Engineer: The target is an HPt domain-containing protein from Aurantimonas manganoxydans: MVSLAHSLPDDAFPPAGEGALRSPSGQRPIDLVHLARQTAGDRSLEREVLGLFVRHLQLVGVRLETAGGLELRQIAHTLKGACRNVGAFPLADAAEASERSGFDAASLAALRAEVDETLGFVTRLAR

The starting nanobody, numbered sequentially along its chain, is: QVQLVESGGGLVQAGGSLRLSCAASGYTSGISYMGWYRQAPGKERELVAGIHLGIGFTYYADSVKGRFTISRDNAKNTVYLQMNSLKPEDTAVYYCAAISFNGGYYRYWGQGTQVTVSS

Structure prediction before any mutation:
Amino acid sequence: MVSLAHSLPDDAFPPAGEGALRSPSGQRPIDLVHLARQTAGDRSLEREVLGLFVRHLQLVGVRLETAGGLELRQIAHTLKGACRNVGAFPLADAAEASERSGFDAASLAALRAEVDETLGFVTRLAR
Amino acid sequence: QVQLVESGGGLVQAGGSLRLSCAASGYTSGISYMGWYRQAPGKERELVAGIHLGIGFTYYADSVKGRFTISRDNAKNTVYLQMNSLKPEDTAVYYCAAISFNGGYYRYWGQGTQVTVSS
Repeated sequence: MVSLAHSLPDDAFPPAGEGALRSPSGQRPIDLVHLARQTAGDRSLEREVLGLFVRHLQLVGVRLETAGGLELRQIAHTLKGACRNVGAFPLADAAEASERSGFDAASLAALRAEVDETLGFVTRLAR
Repeated sequence: QVQLVESGGGLVQAGGSLRLSCAASGYTSGISYMGWYRQAPGKERELVAGIHLGIGFTYYADSVKGRFTISRDNAKNTVYLQMNSLKPEDTAVYYCAAISFNGGYYRYWGQGTQVTVSS
């Protein structure tokens, strides 16, 4: 597994908290302070959690191409939980929005885009 | 705390099969991921196969795809690694690992079980 949780300078990401009544901006797919807290600062565990999350997102990307009905609901439900655990709050919100819309085409397109944005972000962290 | 106990390792000729088991005990309700890692002498520990217990996705390293299968007992606290078509390069200590979430992430390791594949 490529290390996806490589140490970042403290000033590489603005602190979370702005817009506490709203989701974080789309420029920060994962709240890294939240993730560090959830892993108690254990960098090895953080890397492994992020690696497993990447695999989950890759699976979601594939399944969204063909899924309908009950499968879509299960995908969104489990993704939302995993996202909230790791701190991928914009993606969690996109999954919830898809659930609320009944998985209309616009919300599914937005969900797919947010999956891709989140994957890209985690990949750049490993760089 | 979670305790992991591996079994099923041993000596086998190339082309043969082994089945590893990992039984989890203790606080198991928070376990979301279980996987098998291996470490050969002089090499880094590598993820071999994993399974997400909630959503069921599985992962395999390229070197074992098509030969190894990870699965879960219906009782939910035991995972297996079926290893077929074994090669000498599969020789390693195999470790079970679990990741739990309960107010945060935790990782646990088993003791390791030796797999030796003779040519």

Analyst: Every structure and outcome here comes from computational prediction, with no binding measured.

Engineer: Does the binder gain or lose predicted affinity with His52→Ile, Phe101→Tyr, Tyr105→Phe and Tyr106→Arg?

Analyst: It gains predicted affinity and becomes the parent sequence. In CDR2, Ile52 meets target His56, where histidine had no steady contact. In CDR3, Tyr101 adds a hydrogen bond to target Gln38, while Phe105 keeps tyrosine's backbone bond to Gln38 and its seat against Thr39, Leu45, Val49, Asn85 and Val86. Position 106 still only grazes the target. The new contacts may help, but no mutation is isolated.

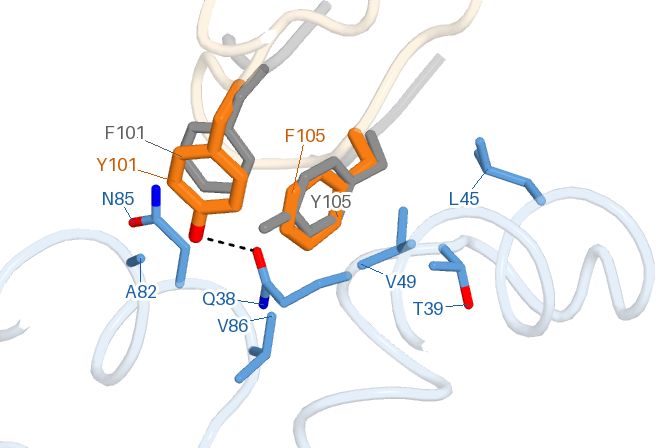
Binder Tyr105→Phe and Phe101→Tyr near target Gln38, Leu45 and Asn85, with old side chains gray, new ones orange and target residues blue. These views use one predicted model apiece and draw its polar contacts as dashes; the text follows the consensus of the predictions, so the two can differ.

Engineer: How do Ile52→Arg, Ile55→His and Arg106→Ile affect recognition?

Analyst: Predicted recognition suffers badly, and no reliable binding mode emerges. The parent's CDR2 isoleucines touch target His56, Gln74, Ile75 and Thr78. Polar replacements may be costly to bury there.

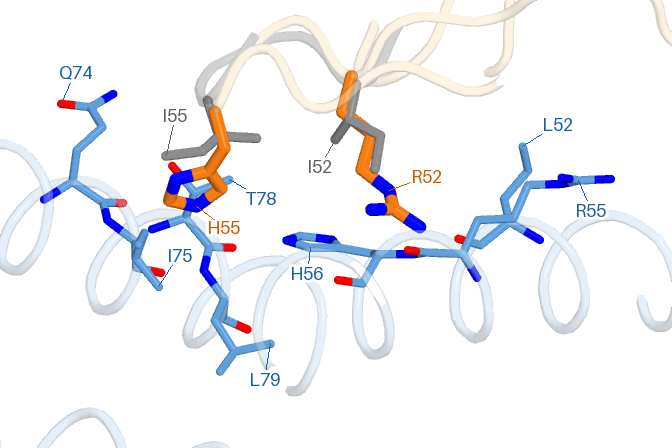
Binder Ile52→Arg and Ile55→His, overlaid on the parent's pose near target His56, Ile75 and Thr78.

Engineer: Can a variant with Gly54→Asp, Ile55→Thr and Arg107→Thr out-bind the parent sequence?

Analyst: No, it is predicted to fall far short, with its placement uncertain. Threonine cannot reproduce CDR3 Arg107's salt bridge to target Glu48, and it offers less nonpolar surface than Ile55. Either could matter, as could the new charge beside target Thr78.

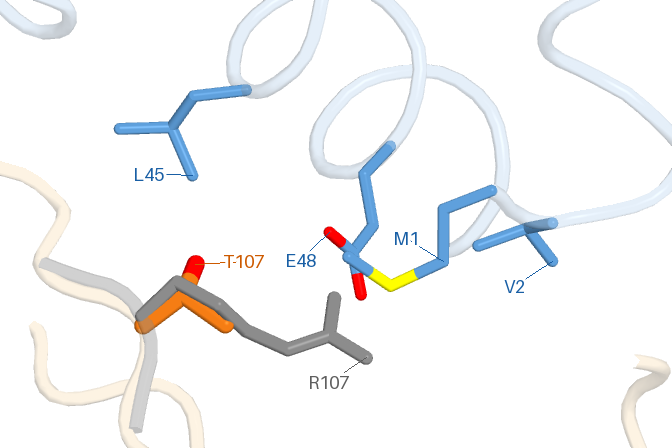
Binder Arg107→Thr, overlaid on the parent's pose near target Leu45 and Glu48.

Engineer: Tell me whether Ile52→Leu, Phe57→Tyr and Ile99→Leu raise or lower affinity.

Analyst: Neither; predicted affinity is about the same, so the parent sequence stays. Leu52 still meets target His56, and CDR3 Leu99 adds target Val49 to its Leu52 contact. CDR2 Tyr57 trades target Val60 and Ile75 for a hydrogen bond to Glu71. These conservative swaps seem tolerated together.

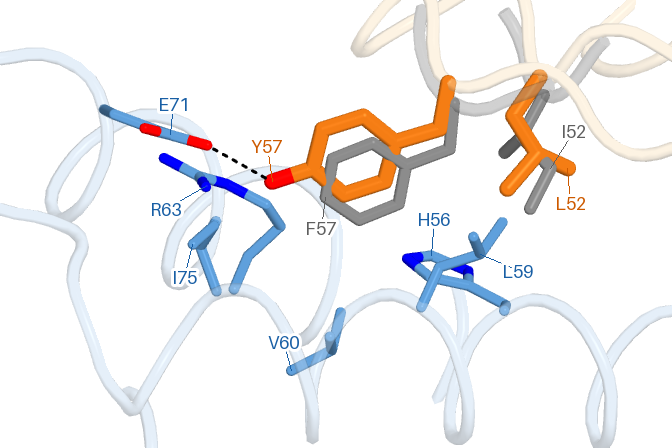
Binder Phe57→Tyr and Ile52→Leu near target His56, Leu59 and Glu71.

Engineer: What happens to recognition with Tyr33→Pro, Ile55→Tyr, Gly103→Leu and Phe105→Leu?

Analyst: It deteriorates sharply in the prediction, leaving no dependable pose. The mutations remove the CDR1 ring resting on target Leu52 and the CDR3 ring against Leu45, Val49 and Val86. Smaller side chains may leave gaps, and proline could distort the backbone.

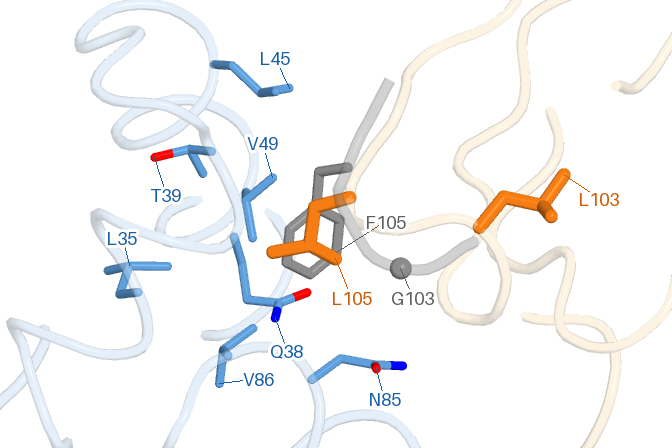
Binder Phe105→Leu and Gly103→Leu near target Gln38, Leu45 and Val86.

Engineer: Could Tyr33→Phe, Phe57→Asp, Ile99→Val and Phe105→Tyr beat the parent sequence?

Analyst: No, computed binding is much weaker. Positions 33, 99 and 105 keep their partners. Asp57 forms a salt bridge with target Arg55 and still touches Leu59, but lets go of Val60, Arg63 and Ile75. A charge may suit that partly nonpolar surface poorly.

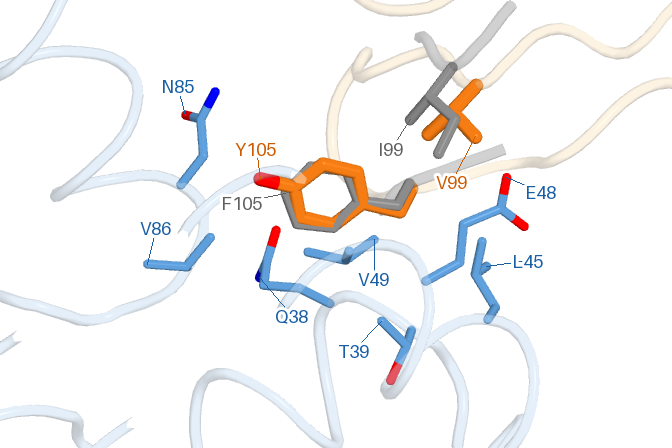
Binder Phe105→Tyr and Ile99→Val near target Gln38, Leu45 and Val49.

Engineer: Does affinity rise or fall with Tyr33→Phe, Gly54→Pro and Phe105→His?

Analyst: Predicted affinity falls steeply, and the binder finds no convincing position. Histidine is more polar than Phe105, perhaps a poor match for target Leu45, Val49 and Val86. Proline could also strain CDR2 where glycine skims target Thr78.

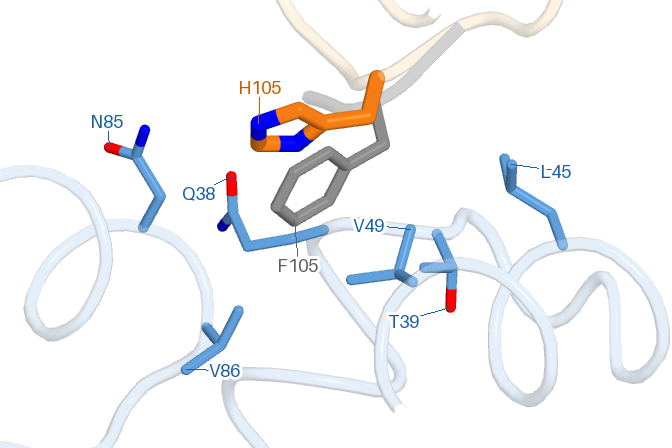
Binder Phe105→His, overlaid on the parent's pose near target Leu45, Val49 and Val86.

Engineer: Help me understand how Ser32→Val, Gly56→Ser and Phe57→Leu affect recognition.

Analyst: Predicted recognition improves, making this the new parent sequence. Binder positions 32 and 56 have no steady contact before or after. Leu57 keeps target Leu59 and exchanges Val60, Arg63 and Ile75 for Arg55. Meanwhile, binder Ile52 moves from target His56 to Leu52, Ile55 gains target Leu59 while leaving Gln74, and Ile99 picks up target Leu45. The smaller leucine may let CDR2 settle better, though the other mutations could shape the loops.

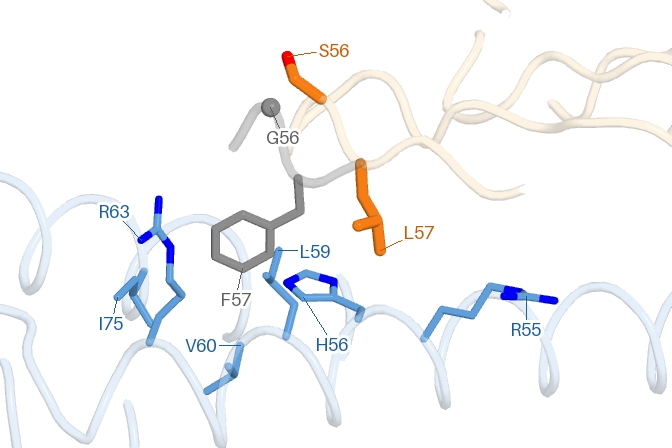
Binder Phe57→Leu and Gly56→Ser near target Arg55, Leu59 and Arg63.

Engineer: Can Ile55→Lys, Tyr59→Met, Tyr101→Leu and Arg107→Phe outdo that parent sequence?

Analyst: No, they are predicted to bind far worse, without a trustworthy arrangement. Arg107 now pairs with target Asp42 and Glu48 and hydrogen-bonds to Ser44, which phenylalanine cannot do. Leucine cannot supply Tyr101's bond to target Gln38, and Lys55 would bring charge toward target Leu59.

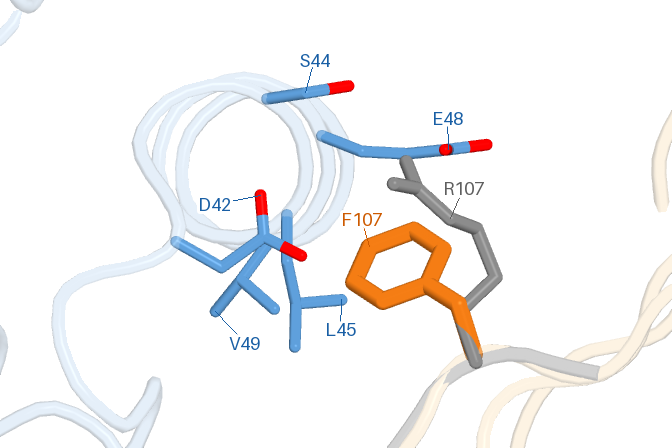
Binder Arg107→Phe, overlaid on the parent's pose near target Asp42, Ser44 and Glu48.

Engineer: Is affinity gained or lost with Tyr33→Leu, Ile55→Leu, Tyr101→Thr and Arg106→Lys?

Analyst: Much predicted affinity is lost. Leu33 still touches target Leu52, but binder Leu55 misses Thr78. Thr101 gives up target Gln38 and scarcely reaches Asn85, and Arg107 loses its bridge to target Asp42. Reach and shape may matter as much as hydrophobicity.

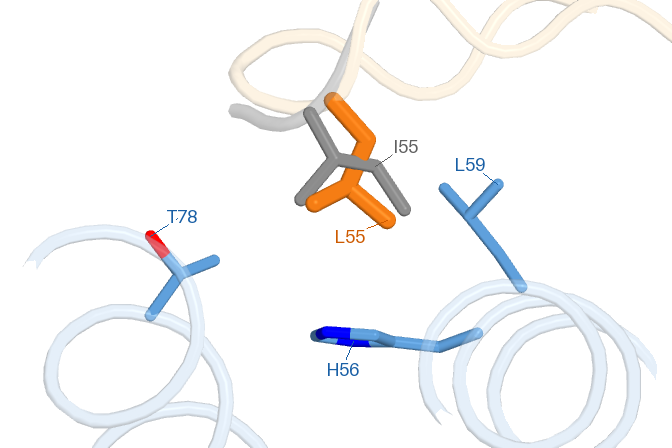
Binder Ile55→Leu near target His56, Leu59 and Thr78.

Engineer: How well is the target recognised with Tyr33→Arg, Tyr59→Arg and Gly104→Ser?

Analyst: Far less well, by prediction. Yet Arg33 adds a salt bridge to target Glu48, Ser104 leans on target Gln38, and backbone hydrogen bonds appear. The contacts don't explain the drop, although binder Arg59 lies against target Arg55, where like charges could repel.

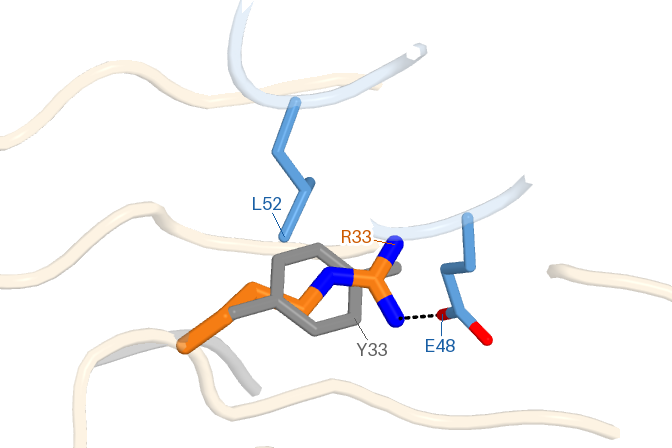
Binder Tyr33→Arg near target Glu48 and Leu52.

Engineer: Would Tyr59→Glu, Ile99→Val, Gly104→Tyr and Arg107→Lys out-bind the parent sequence?

Analyst: No, predicted binding is weaker. Glu59 pairs with target Arg55 and Tyr104 meets Gln38, but Val99 loses target Leu45 and only brushes Glu48. Lys107 holds target Glu48 while dropping Asp42, Ser44 and Leu45, suggesting that charge alone cannot replace arginine's broad, hydrogen-bonding tip.

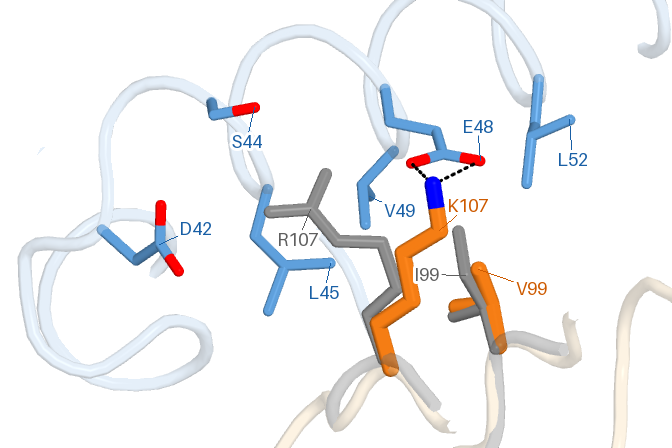
Binder Arg107→Lys and Ile99→Val near target Asp42, Leu45 and Glu48.

Engineer: Which way does affinity move with Ile52→Val, Ile55→Leu and Gly104→Tyr?

Analyst: Sharply down, according to the prediction. The shorter Val52 hardly reaches target Leu52, and binder Leu55 again misses Thr78. New contacts, from Tyr104 to target Gln38 and Tyr59 to target Leu52, apparently don't offset the looser fit.

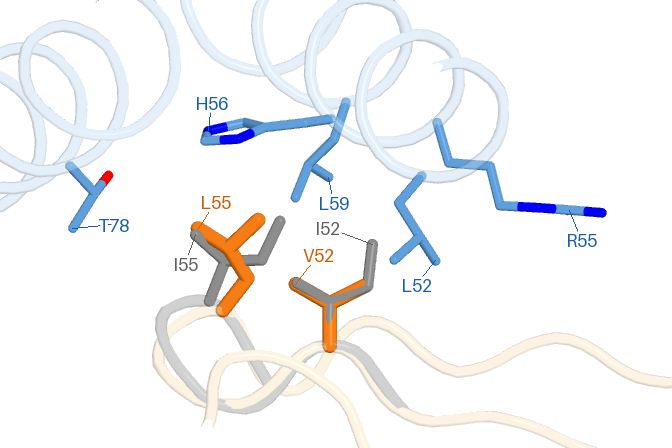
Binder Ile55→Leu and Ile52→Val near target Leu52, Leu59 and Thr78.

Engineer: What do Ile52→Met, Tyr59→Glu and Tyr101→Ser do to recognition?

Analyst: Modelled recognition suffers. Met52 spans target Leu52 and His56, and Glu59 bridges to Arg55. However, Ser101 swaps tyrosine's packing and bond to target Gln38 for a hydrogen bond to Asn85, and Arg107 releases target Asp42. These CDR3 losses may outweigh the gains.

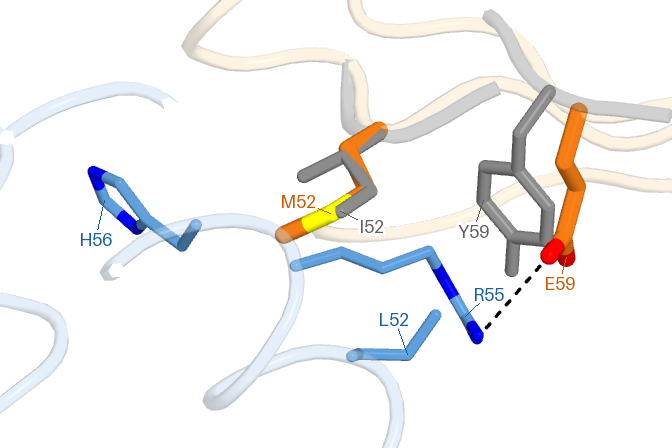
Binder Tyr59→Glu and Ile52→Met near target Leu52, Arg55 and His56.

Engineer: Can Gly54→Ser, Ile55→Phe, Tyr59→Phe and Ile99→Pro surpass the parent sequence?

Analyst: No, they fall far short in predicted binding, and the binder shifts. Ser54 hydrogen-bonds to target Thr78 and Phe59 touches more surface, but Phe55 leaves target His56 and Leu59 for Gln74 and Ile75. Pro99 abandons target Leu45 and Glu48 for Leu52. The new arrangement presumably fits less well.

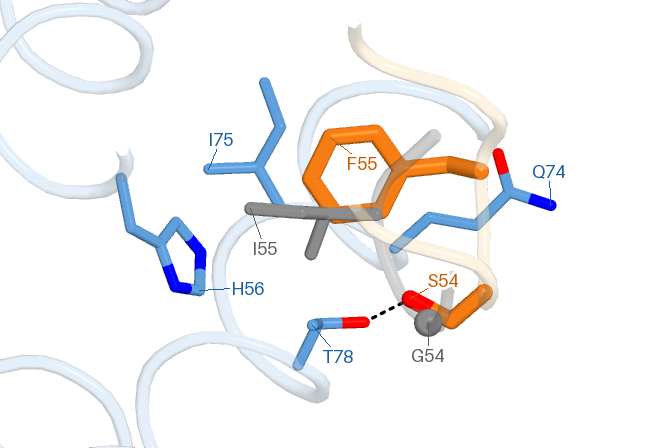
Binder Ile55→Phe and Gly54→Ser near target His56, Ile75 and Thr78, with the parent overlaid on the new pose.

Engineer: Do Tyr33→Phe, Tyr59→Asp, Gly103→Ile and Gly104→Asn add or cost affinity?

Analyst: They cost predicted affinity. Phe33 keeps target Leu52, Asp59 adds a salt bridge to Arg55, and Asn104 rests against Gln38, while binder Ile99 slips off target Glu48. That explains little, though CDR3 may need its glycines' flexibility.

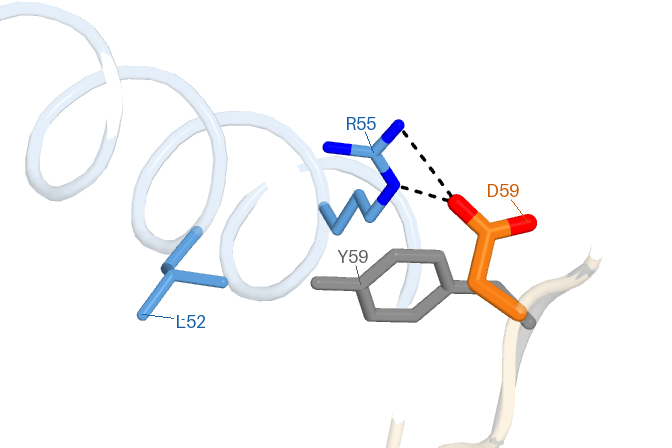
Binder Tyr59→Asp near target Leu52 and Arg55.

Engineer: And how does recognition fare with Gly54→Ser, Tyr59→Arg, Ile99→Arg and Gly104→Asp?

Analyst: It is predicted to suffer greatly, with no credible complex. Arg59 would again face target Arg55, and Arg99 puts charge where isoleucine covers target Leu45. Both are plausible liabilities, alongside the lost glycines.

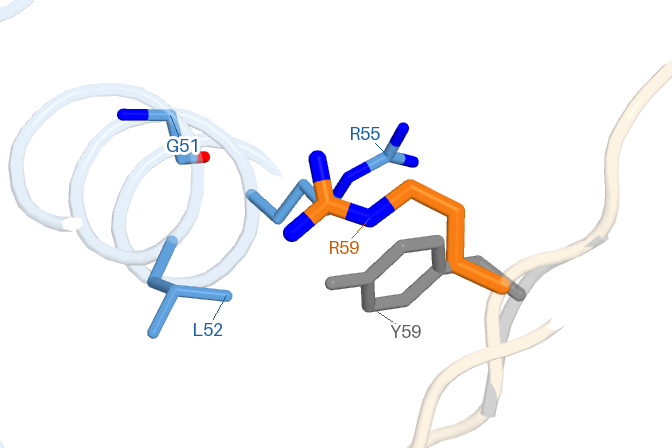
Binder Tyr59→Arg, overlaid on the parent's pose near target Leu52 and Arg55.

Engineer: Which design comes out best overall?

Analyst: The parent sequence from step eight, which has a confidently modelled interface and is predicted to bind far better than the start. It carries Ser32→Val, His52→Ile, Gly56→Ser, Phe57→Leu, Phe101→Tyr, Tyr105→Phe and Tyr106→Arg: QVQLVESGGGLVQAGGSLRLSCAASGYTSGIVYMGWYRQAPGKERELVAGIILGISLTYYADSVKGRFTISRDNAKNTVYLQMNSLKPEDTAVYYCAAISYNGGFRRYWGQGTQVTVSS

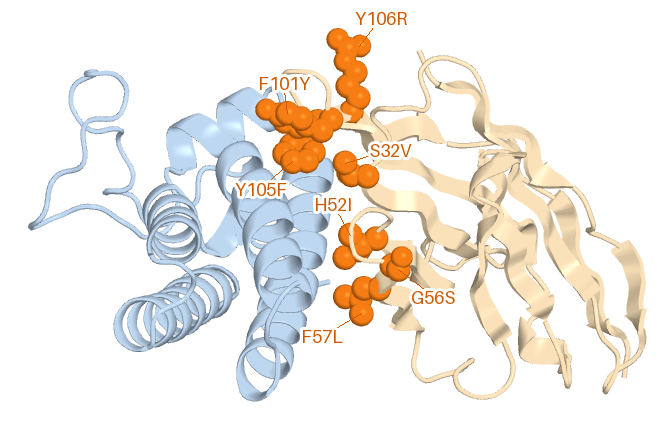
The final complex, with the target pale blue, the binder pale orange and side chains that differ from the start as orange spheres.

Engineer: What does this target want from a binder?

Analyst: The predictions favor close nonpolar packing along its helices, supported by specific polar contacts. In CDR3, that means Phe105 against target Leu45, Val49 and Val86, Tyr101 bonding to Gln38, Ile99 over Leu45, and Arg107 engaging Asp42, Ser44 and Glu48. Framework Tyr37 also hydrogen-bonds to target Glu48. Binder Tyr33 and Ile52 cover target Leu52, the aliphatic Ile55 and Leu57 flank target Leu59, and Tyr59 lies against target Arg55.

The predictions discourage replacing binder Ile55 or Arg107, shrinking positions 52, 99, 101 or 105, and substituting the glycines at 54, 103 and 104. No variant with a new salt bridge to target Arg55 comes out ahead. Because mutations always arrive in groups, each preference remains an inference.